# Design review: a nanobody against lactoylglutathione lyase

The target is lactoylglutathione lyase from Enterobacterales: MRIAHIMLRVSNLTRSIKFYTEILNMDLLICKDFPNGKFTIAYVGYGGEFDGALIELTHNWEITEYEIGNGFGHIAIYTEDVFAICDKIILNGGNVVRMPGPKKYGETIIAFATDPDGYQIEFVEYKKTHSINRLNN

Starting nanobody, numbered sequentially along the chain: QVQLQESGGGLVQAGGSLRLSCAASGSGVEMLLVTWYRQAPGKQREWVATMVTEVSKEYASSVEGRFTLSRDNAKNTVYLQMNSLKPEDTAVYYCNLFWKSRDYWGQGTQVTVSS

Folding the sequences together gives this model.
Amino acid sequence: MRIAHIMLRVSNLTRSIKFYTEILNMDLLICKDFPNGKFTIAYVGYGGEFDGALIELTHNWEITEYEIGNGFGHIAIYTEDVFAICDKIILNGGNVVRMPGPKKYGETIIAFATDPDGYQIEFVEYKKTHSINRLNN
Amino acid sequence: QVQLQESGGGLVQAGGSLRLSCAASGSGVEMLLVTWYRQAPGKQREWVATMVTEVSKEYASSVEGRFTLSRDNAKNTVYLQMNSLKPEDTAVYYCNLFWKSRDYWGQGTQVTVSS
Repeated sequence: MRIAHIMLRVSNLTRSIKFYTEILNMDLLICKDFPNGKFTIAYVGYGGEFDGALIELTHNWEITEYEIGNGFGHIAIYTEDVFAICDKIILNGGNVVRMPGPKKYGETIIAFATDPDGYQIEFVEYKKTHSINRLNN
Repeated sequence: QVQLQESGGGLVQAGGSLRLSCAASGSGVEMLLVTWYRQAPGKQREWVATMVTEVSKEYASSVEGRFTLSRDNAKNTVYLQMNSLKPEDTAVYYCNLFWKSRDYWGQGTQVTVSS
């Protein structure tokens, strides 16, 4: 068993797609209108359906705003450079709510941003070879 | 290799209309996330409109109600219908496709609106 996707309700689908694709560099895998239900669904992610969990972005055509509440925390995304992605978010008018830095009981660099609807995203530093690091010689 | 080709620019009097086309070529290319930008001489590139689906379209406030996006999937083409043109719409118009984590740009097409 694996997580197929996490769904987020978004007030402006085009705006959210551009955030996850153009800023966060995900692929847009599919986007489809369902006129009978008056909603549109998009799937974004890093690679195809079996390369990892996707994010489903769902827009109900008549809804312009959502109340997120206090019960959902965040989605975490691994990146090799947390500073670079936060700079890109800021440059593009996005919101970084915790600047890059080590987390409280470790040295892993993290940061927090919000997407266009206010859903929190944690960026977590990931280095493929940190445990096999060798001196130049 | 993905290539985009803009067409349909030209000279038009204020109040006139033009239809721009953005056609894609390349194996397997999908015109799903398509954005029009424009750039007047000496100014920064300005976002104009974005299309994902027939329902999911967004327009800059300066063009909303005057410009309309449409798509012909059989021709792999997105259109920008520009009505009630103003001299301030004068610019080079660029089509962008974001596909497989890359930006693809056309060469641009000149739109000139005379008063």

All structures and binding outcomes here come from computational prediction, not measurement.

## CDR2 at the target's Asp33

The first candidate, Val55Met/Lys100Trp, is predicted to reduce affinity. In CDR2, Met55 repeats what valine does, with a backbone hydrogen bond to the target's Asp33 and packing against Asp33 and Trp61. In CDR3, Trp100 rests against the target's Asp27, which lysine only grazes, while the binder's Phe98 loses contact with the target's Glu22. The added bulk appears to bring little, and the starting design remains the incumbent.

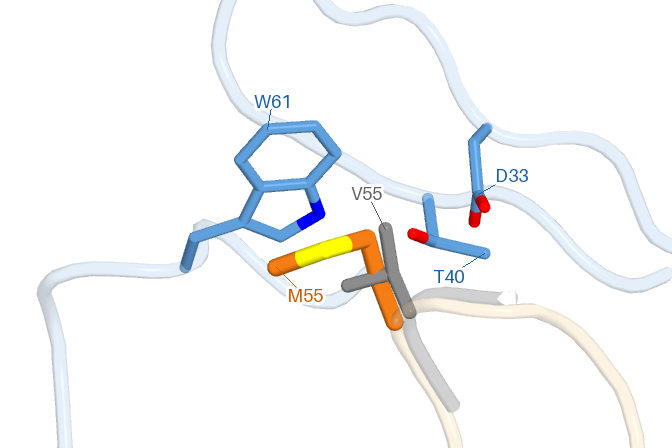
Val55Met, with the old side chain in gray, the new one in orange, and the target's Asp33, Thr40 and Trp61 in blue. Throughout, dashed lines are the polar contacts of just the one model drawn; the text follows the consensus of the predictions, so the two can differ.

With Thr53Val/Lys100Trp in place, predicted binding falls sharply, and the nanobody cannot be placed with confidence. The incumbent's Thr53 lies against the target's Cys31 and Asp33 and hydrogen-bonds to the latter. Valine has a similar shape but no hydroxyl to offer the carboxylate. Since Trp100 is compatible with a defined complex in the previous candidate, suspicion falls on Val53.

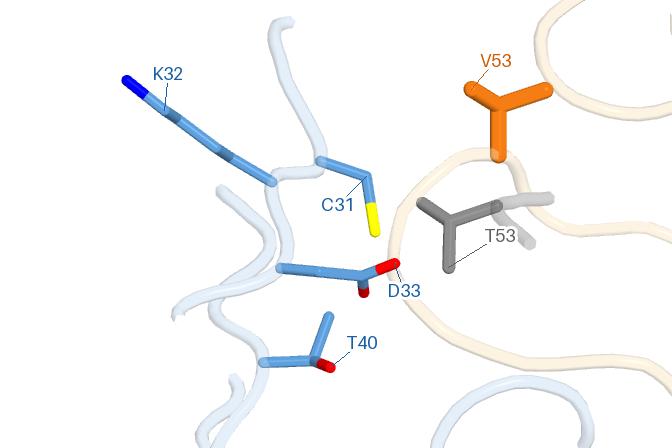
Thr53Val, laid onto the earlier design's pose, near the target's Cys31, Asp33 and Thr40.

Thr53Lys/Ser101Ala brings a steep decline from the incumbent in predicted affinity, again without a reliable pose. Lysine could in principle pair with the target's Asp33, but may be too long for the space threonine occupies. Ala101 also removes the hydroxyl of a serine that hydrogen-bonds to the target's Asp27 and the backbone of Asn25. Either mutation could be responsible.

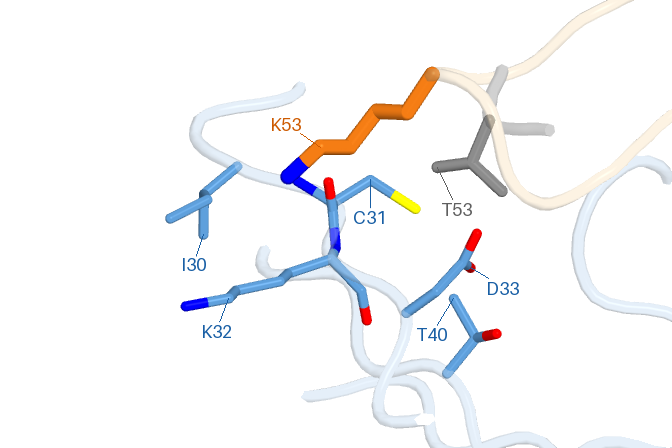
Thr53Lys, laid onto the earlier design's pose, near the target's Cys31, Lys32 and Asp33.

## CDR3 at the helix end, and the CDR2 polar contacts

Phe98Trp/Ser101Arg, compared with the incumbent, is predicted to enhance affinity greatly. Trp98 keeps phenylalanine's packing against the target's helical Thr21 and Glu22, extends to Asn25, and hydrogen-bonds to the backbone of Met26, as the indole NH allows. Arg101 retains the bond to the target's Asn25 backbone and trades serine's bonds to Asp27 for packing along Asn25 and Asp27, where a positive charge should be welcome. The binder's Thr35 also gains a hydrogen bond to the target's Lys18. The mutations share the credit, and both are carried forward.

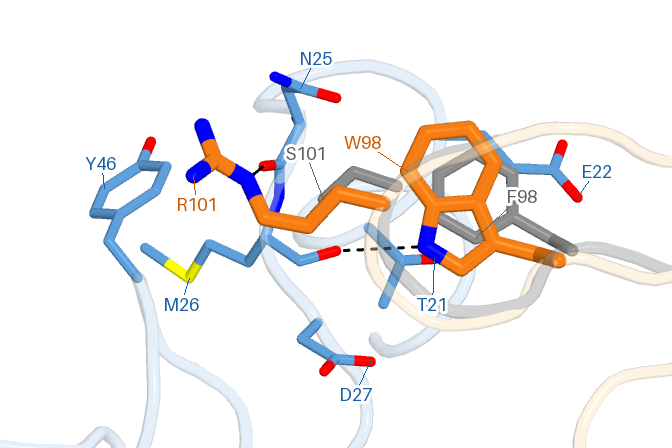
Phe98Trp/Ser101Arg with the target's Thr21, Glu22, Asn25, Met26 and Asp27.

Thr53Ser/Glu58Asp/Asp103Ser seems to enhance affinity in the prediction. Ser53 keeps the hydrogen bond to the target's Asp33 while giving up threonine's packing, which suggests that the hydroxyl matters more than the methyl. Asp58, like glutamate, bonds to the target's Asn12 and sits against Thr14. Ser103 makes no lasting contact, but removes a negative charge near the target's Glu22, plausibly easing repulsion. The binder's Ser56 now also meets the target's Leu13. This candidate becomes the incumbent, with the individual contributions unresolved.

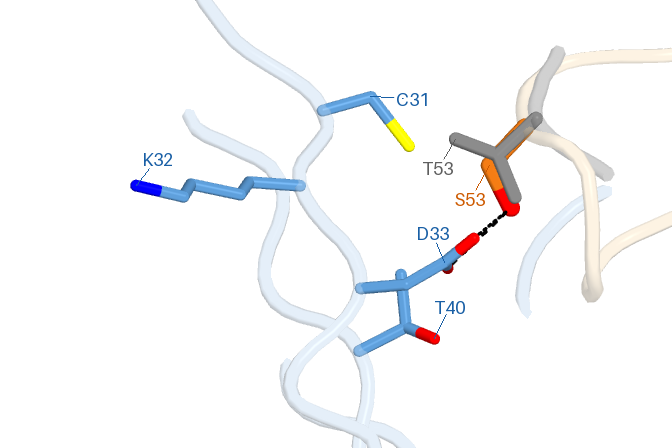
Thr53Ser beside the target's Cys31, Asp33 and Thr40.

For Asp58Glu/Trp98Phe, computed affinity is far below the incumbent's. Glu58 preserves the contacts with the target's Asn12 and Thr14. Phe98 still covers the target's Thr21 and Glu22, but loses Asn25 and the bond to the Met26 backbone, and the binder's Thr35 lets go of the target's Lys18. The contacts point toward the missing indole as the main cost, though the two reversions are not separated.

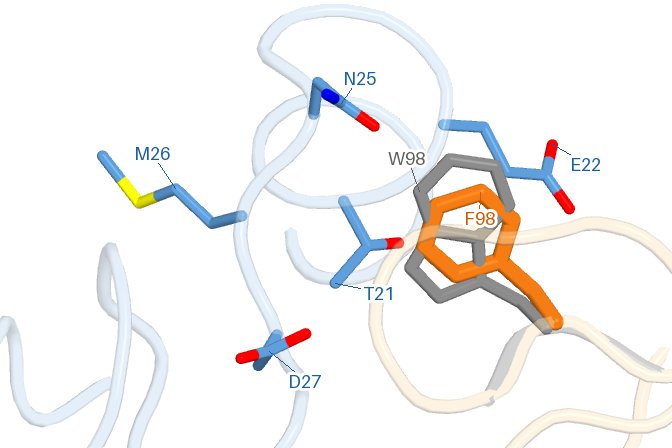
Trp98Phe against the target's Thr21, Glu22, Asn25 and Met26.

## The CDR2 turn and the patch around the target's Ile17

Val55Ala/Ser56Asn is predicted to be affinity-enhancing. Ala55 keeps the backbone bond to the target's Asp33 and still touches Asp33 and Trp61, so a methyl group appears sufficient here. Asn56 stays against the target's Leu13, and its longer polar side chain adds a hydrogen bond to Thr40 on a target strand. The binder's Val52 gains contact with that same Leu13. A closer fit of the loop is a plausible explanation, and both mutations join the incumbent.

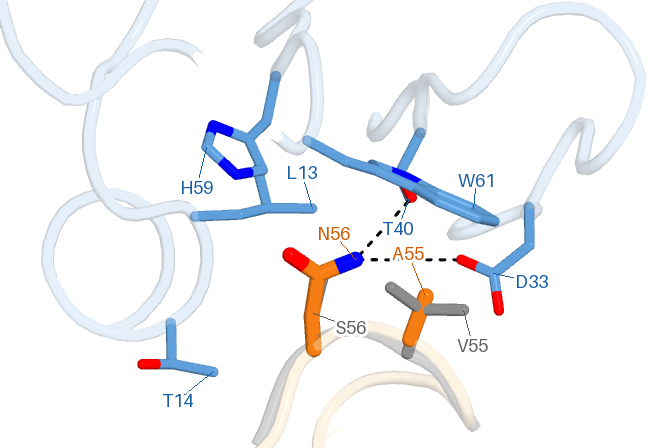
Val55Ala/Ser56Asn among the target's Leu13, Asp33, Thr40 and Trp61.

With Val52His/Trp98Asn in place, modelled binding drops steeply and no dependable pose emerges. The incumbent's Val52 nestles among the target's Leu13, Thr14, Ile17 and Cys31, a largely nonpolar patch between helix and strand. Histidine is probably too large and polar for it, while Asn98 gives up tryptophan's broad ring surface. The two effects cannot be told apart.

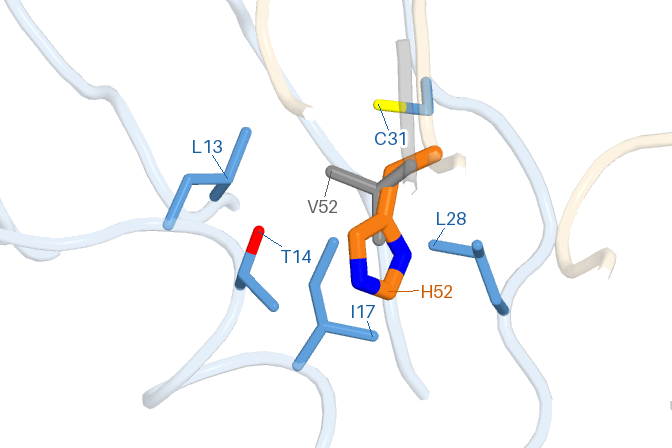
Val52His near the target's Leu13, Thr14, Ile17 and Cys31.

## The rims at the target's Asn12 and Asp27

Lys57Arg/Asp58Glu/Arg101Asn registers a decline in predicted affinity and is set aside. Lys57 only brushes the target's Thr14, and arginine finds no stable partner. The incumbent's Asp58 now hydrogen-bonds to both Asn12 and Thr14 of the target, whereas Glu58 bonds only to Asn12. Asn101 keeps just a backbone bond to the target's Asp27, losing arginine's bond to Asn25 and its packing from Asn25 to Asp27. The target's Lys18 also loses its bonds to the binder's Thr35 and Tyr37 and its packing with Thr50, suggesting a loosening that spreads beyond the mutated sites.

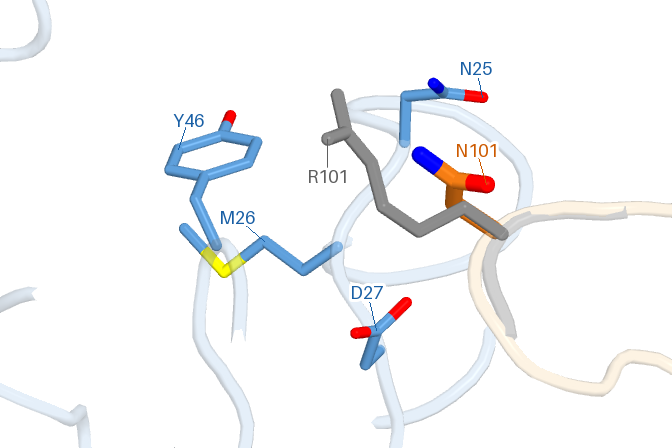
Arg101Asn beside the target's Asn25, Met26 and Asp27.

Asp58Asn/Asn96Ser is predicted to preserve affinity at about the incumbent's level, and is not adopted. Asn58 keeps the bond to the target's Asn12 and the packing against Thr14, but not the bond to Thr14, which instead gains one from the backbone of the binder's Asn56. In CDR3, Ser96 gives up a marginal contact with the target's Glu22, and the binder's Tyr37 loses its bond to the target's Lys18. Position 58 apparently does not need a negative charge.

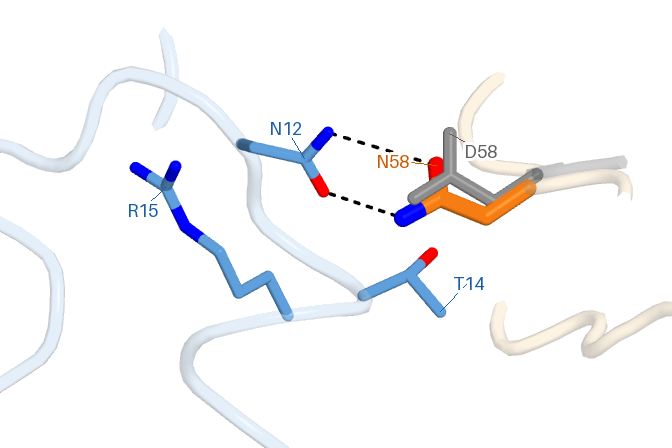
Asp58Asn near the target's Asn12, Thr14 and Arg15.

## Side-chain size and charge across CDR2 and position 98

Val52Phe/Asp58Tyr/Trp98Asn seems to diminish affinity severely in the prediction, which offers no trustworthy complex. Phenylalanine is nonpolar, but may overfill valine's place beside the target's Ile17. Tyr58 puts a large ring where a short side chain bonds to the target's Asn12 and Thr14. Asn98, shared with an earlier candidate that also lacks a reliable pose, could account for the result alone.

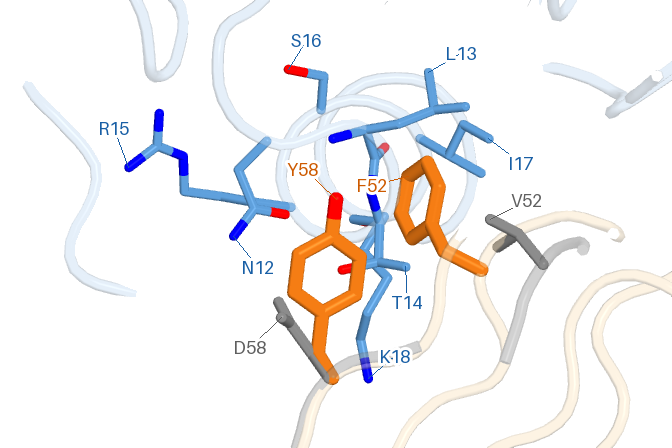
Val52Phe/Asp58Tyr, laid onto the earlier design's pose, near the target's Asn12, Leu13, Thr14 and Ile17.

For Val52Gly/Asn56Lys/Trp98Leu, computed affinity is greatly decreased relative to the incumbent, and the placement is uncertain. Glycine removes the side chain that fills the target's Leu13 and Ile17 patch. Lysine replaces the amide bonded to the target's Thr40 with a long, charged chain, and leucine has no side-chain donor for the target's Met26 backbone. Any of these could contribute.

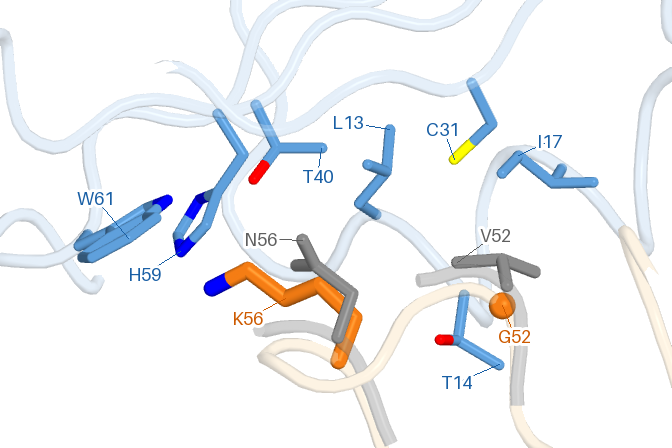
Val52Gly/Asn56Lys with the target's Leu13, Ile17, Cys31 and Thr40.

Asn56Asp/Trp98Tyr is predicted to be strongly affinity-reducing. Asp56 keeps the contacts with the target's Leu13 and Thr40 and adds a bond to His59, but brings a negative charge close to the target's Asp33. Tyr98 lies against the target's Thr21 and Glu22 and bonds to Asn25 and the backbones of Thr21 and Met26. However, tryptophan's packing against Asn25 disappears, as does the bond from the binder's Thr35 to the target's Lys18. Repulsion and poorer packing may outweigh the new hydrogen bonds.

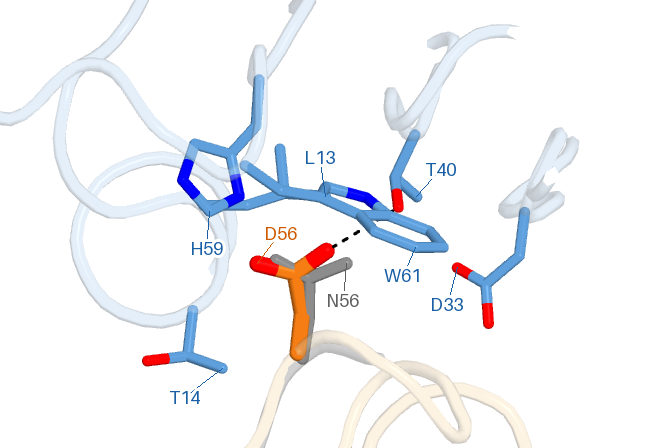
Asn56Asp among the target's Leu13, Asp33, Thr40 and His59.

## CDR1 and its partners across the interface

With Leu32Ser/Ser53Tyr/Asp58Glu in place, predicted binding falls a long way, and the pose is unresolved. Ser32 removes the CDR1 leucine that rests against the target's Leu28, and Tyr53 puts a bulky ring where a small hydroxyl meets the target's Asp33. Glu58 forms defined complexes in other candidates, so the other two mutations are the likelier causes.

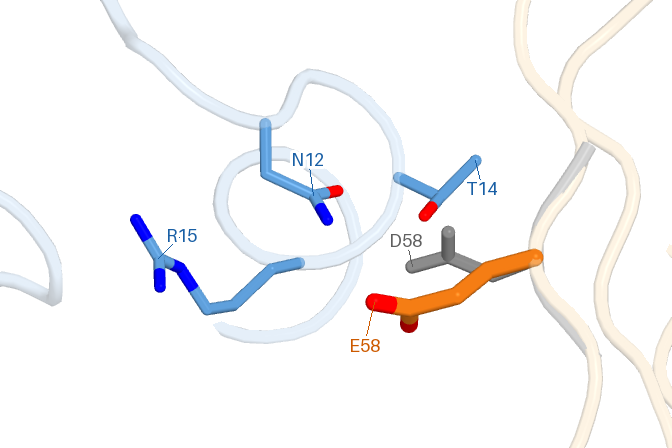
Asp58Glu, laid onto the earlier design's pose, near the target's Asn12, Thr14 and Arg15.

Trp98Leu/Arg101Asn shows a large decline from the incumbent in modelled affinity. Leu98 reaches only the target's Thr21 and Glu22. Asn101 touches the target's Asn25 and keeps its backbone bond to Asp27, but arginine's bond to Asn25 and wider packing are gone. The binder's Thr35 in CDR1 and Tyr37 in the framework both release the target's Lys18, which suggests that CDR3 helps seat these residues.

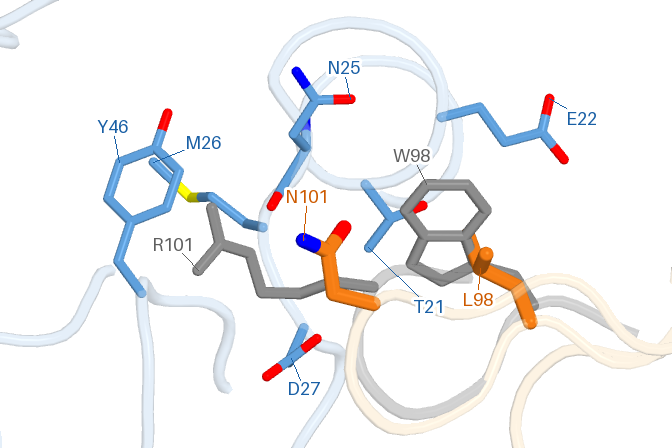
Trp98Leu/Arg101Asn with the target's Thr21, Glu22, Asn25, Met26 and Asp27.

Leu32Ala/Trp98Arg, compared with the incumbent, is predicted to reduce affinity substantially. Ala32 scarcely reaches the target's Leu28, giving up most of a hydrophobic contact. Arg98 lies along the target's Thr21 and Glu22 and bonds to Asn25 and the Thr21 backbone, but loses the Met26 bond and the packing against Asn25. A positive charge near Glu22 apparently cannot offset the combined losses.

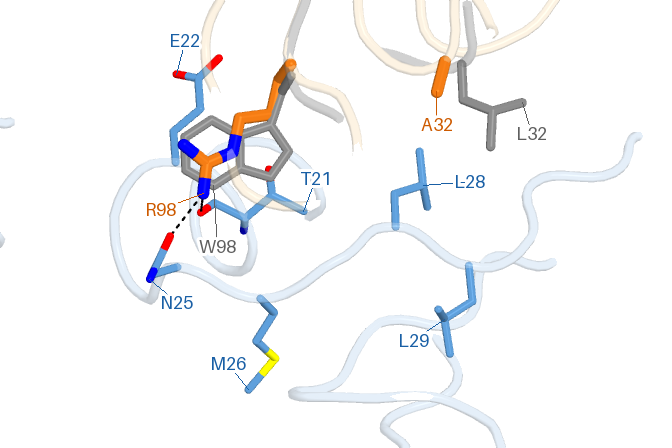
Leu32Ala/Trp98Arg with the target's Thr21, Glu22, Asn25, Met26 and Leu28.

## The assembled interface

The best design overall carries Thr53Ser/Val55Ala/Ser56Asn/Glu58Asp/Phe98Trp/Ser101Arg/Asp103Ser. Its interface is confidently modelled, and its predicted affinity is far above that of the starting nanobody.

Final sequence: QVQLQESGGGLVQAGGSLRLSCAASGSGVEMLLVTWYRQAPGKQREWVATMVSEANKDYASSVEGRFTLSRDNAKNTVYLQMNSLKPEDTAVYYCNLWWKRRSYWGQGTQVTVSS

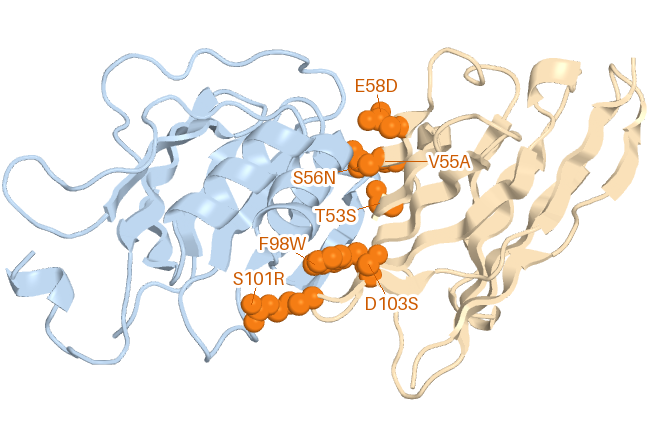
The whole final complex, with the target in pale blue, the binder in pale orange, and side chains that differ from the start as orange spheres.

In CDR3, the predictions favor tryptophan at 98, combining broad packing at the end of the target's helix with a bond to its Met26 backbone. Every candidate replacing it fares far worse, though always with other mutations present. Arginine is favored at 101, along the target's Asn25 to Asp27, as is an uncharged residue at 103, near its Glu22.

In CDR2, the predictions favor compact side chains: valine at 52 for the target's Leu13 and Ile17 patch, a small hydroxyl at 53 for its Asp33, and alanine at 55 beside its Trp61. A neutral amide at 56 suits the target's Thr40, and aspartate or asparagine at 58 suits its Asn12 and Thr14. Between the loops, the favored arrangement keeps the binder's Leu32 against the target's Leu28, its Leu33 against Ile17 and Thr21, and its Thr35, Tyr37 and Thr50 bonded to Lys18.

The predictions argue against bulky residues at 52 and 53, shrinking Leu32, placing acidic side chains beside the target's Asp33 or Glu22, and trading the indole's packing for extra hydrogen bonds.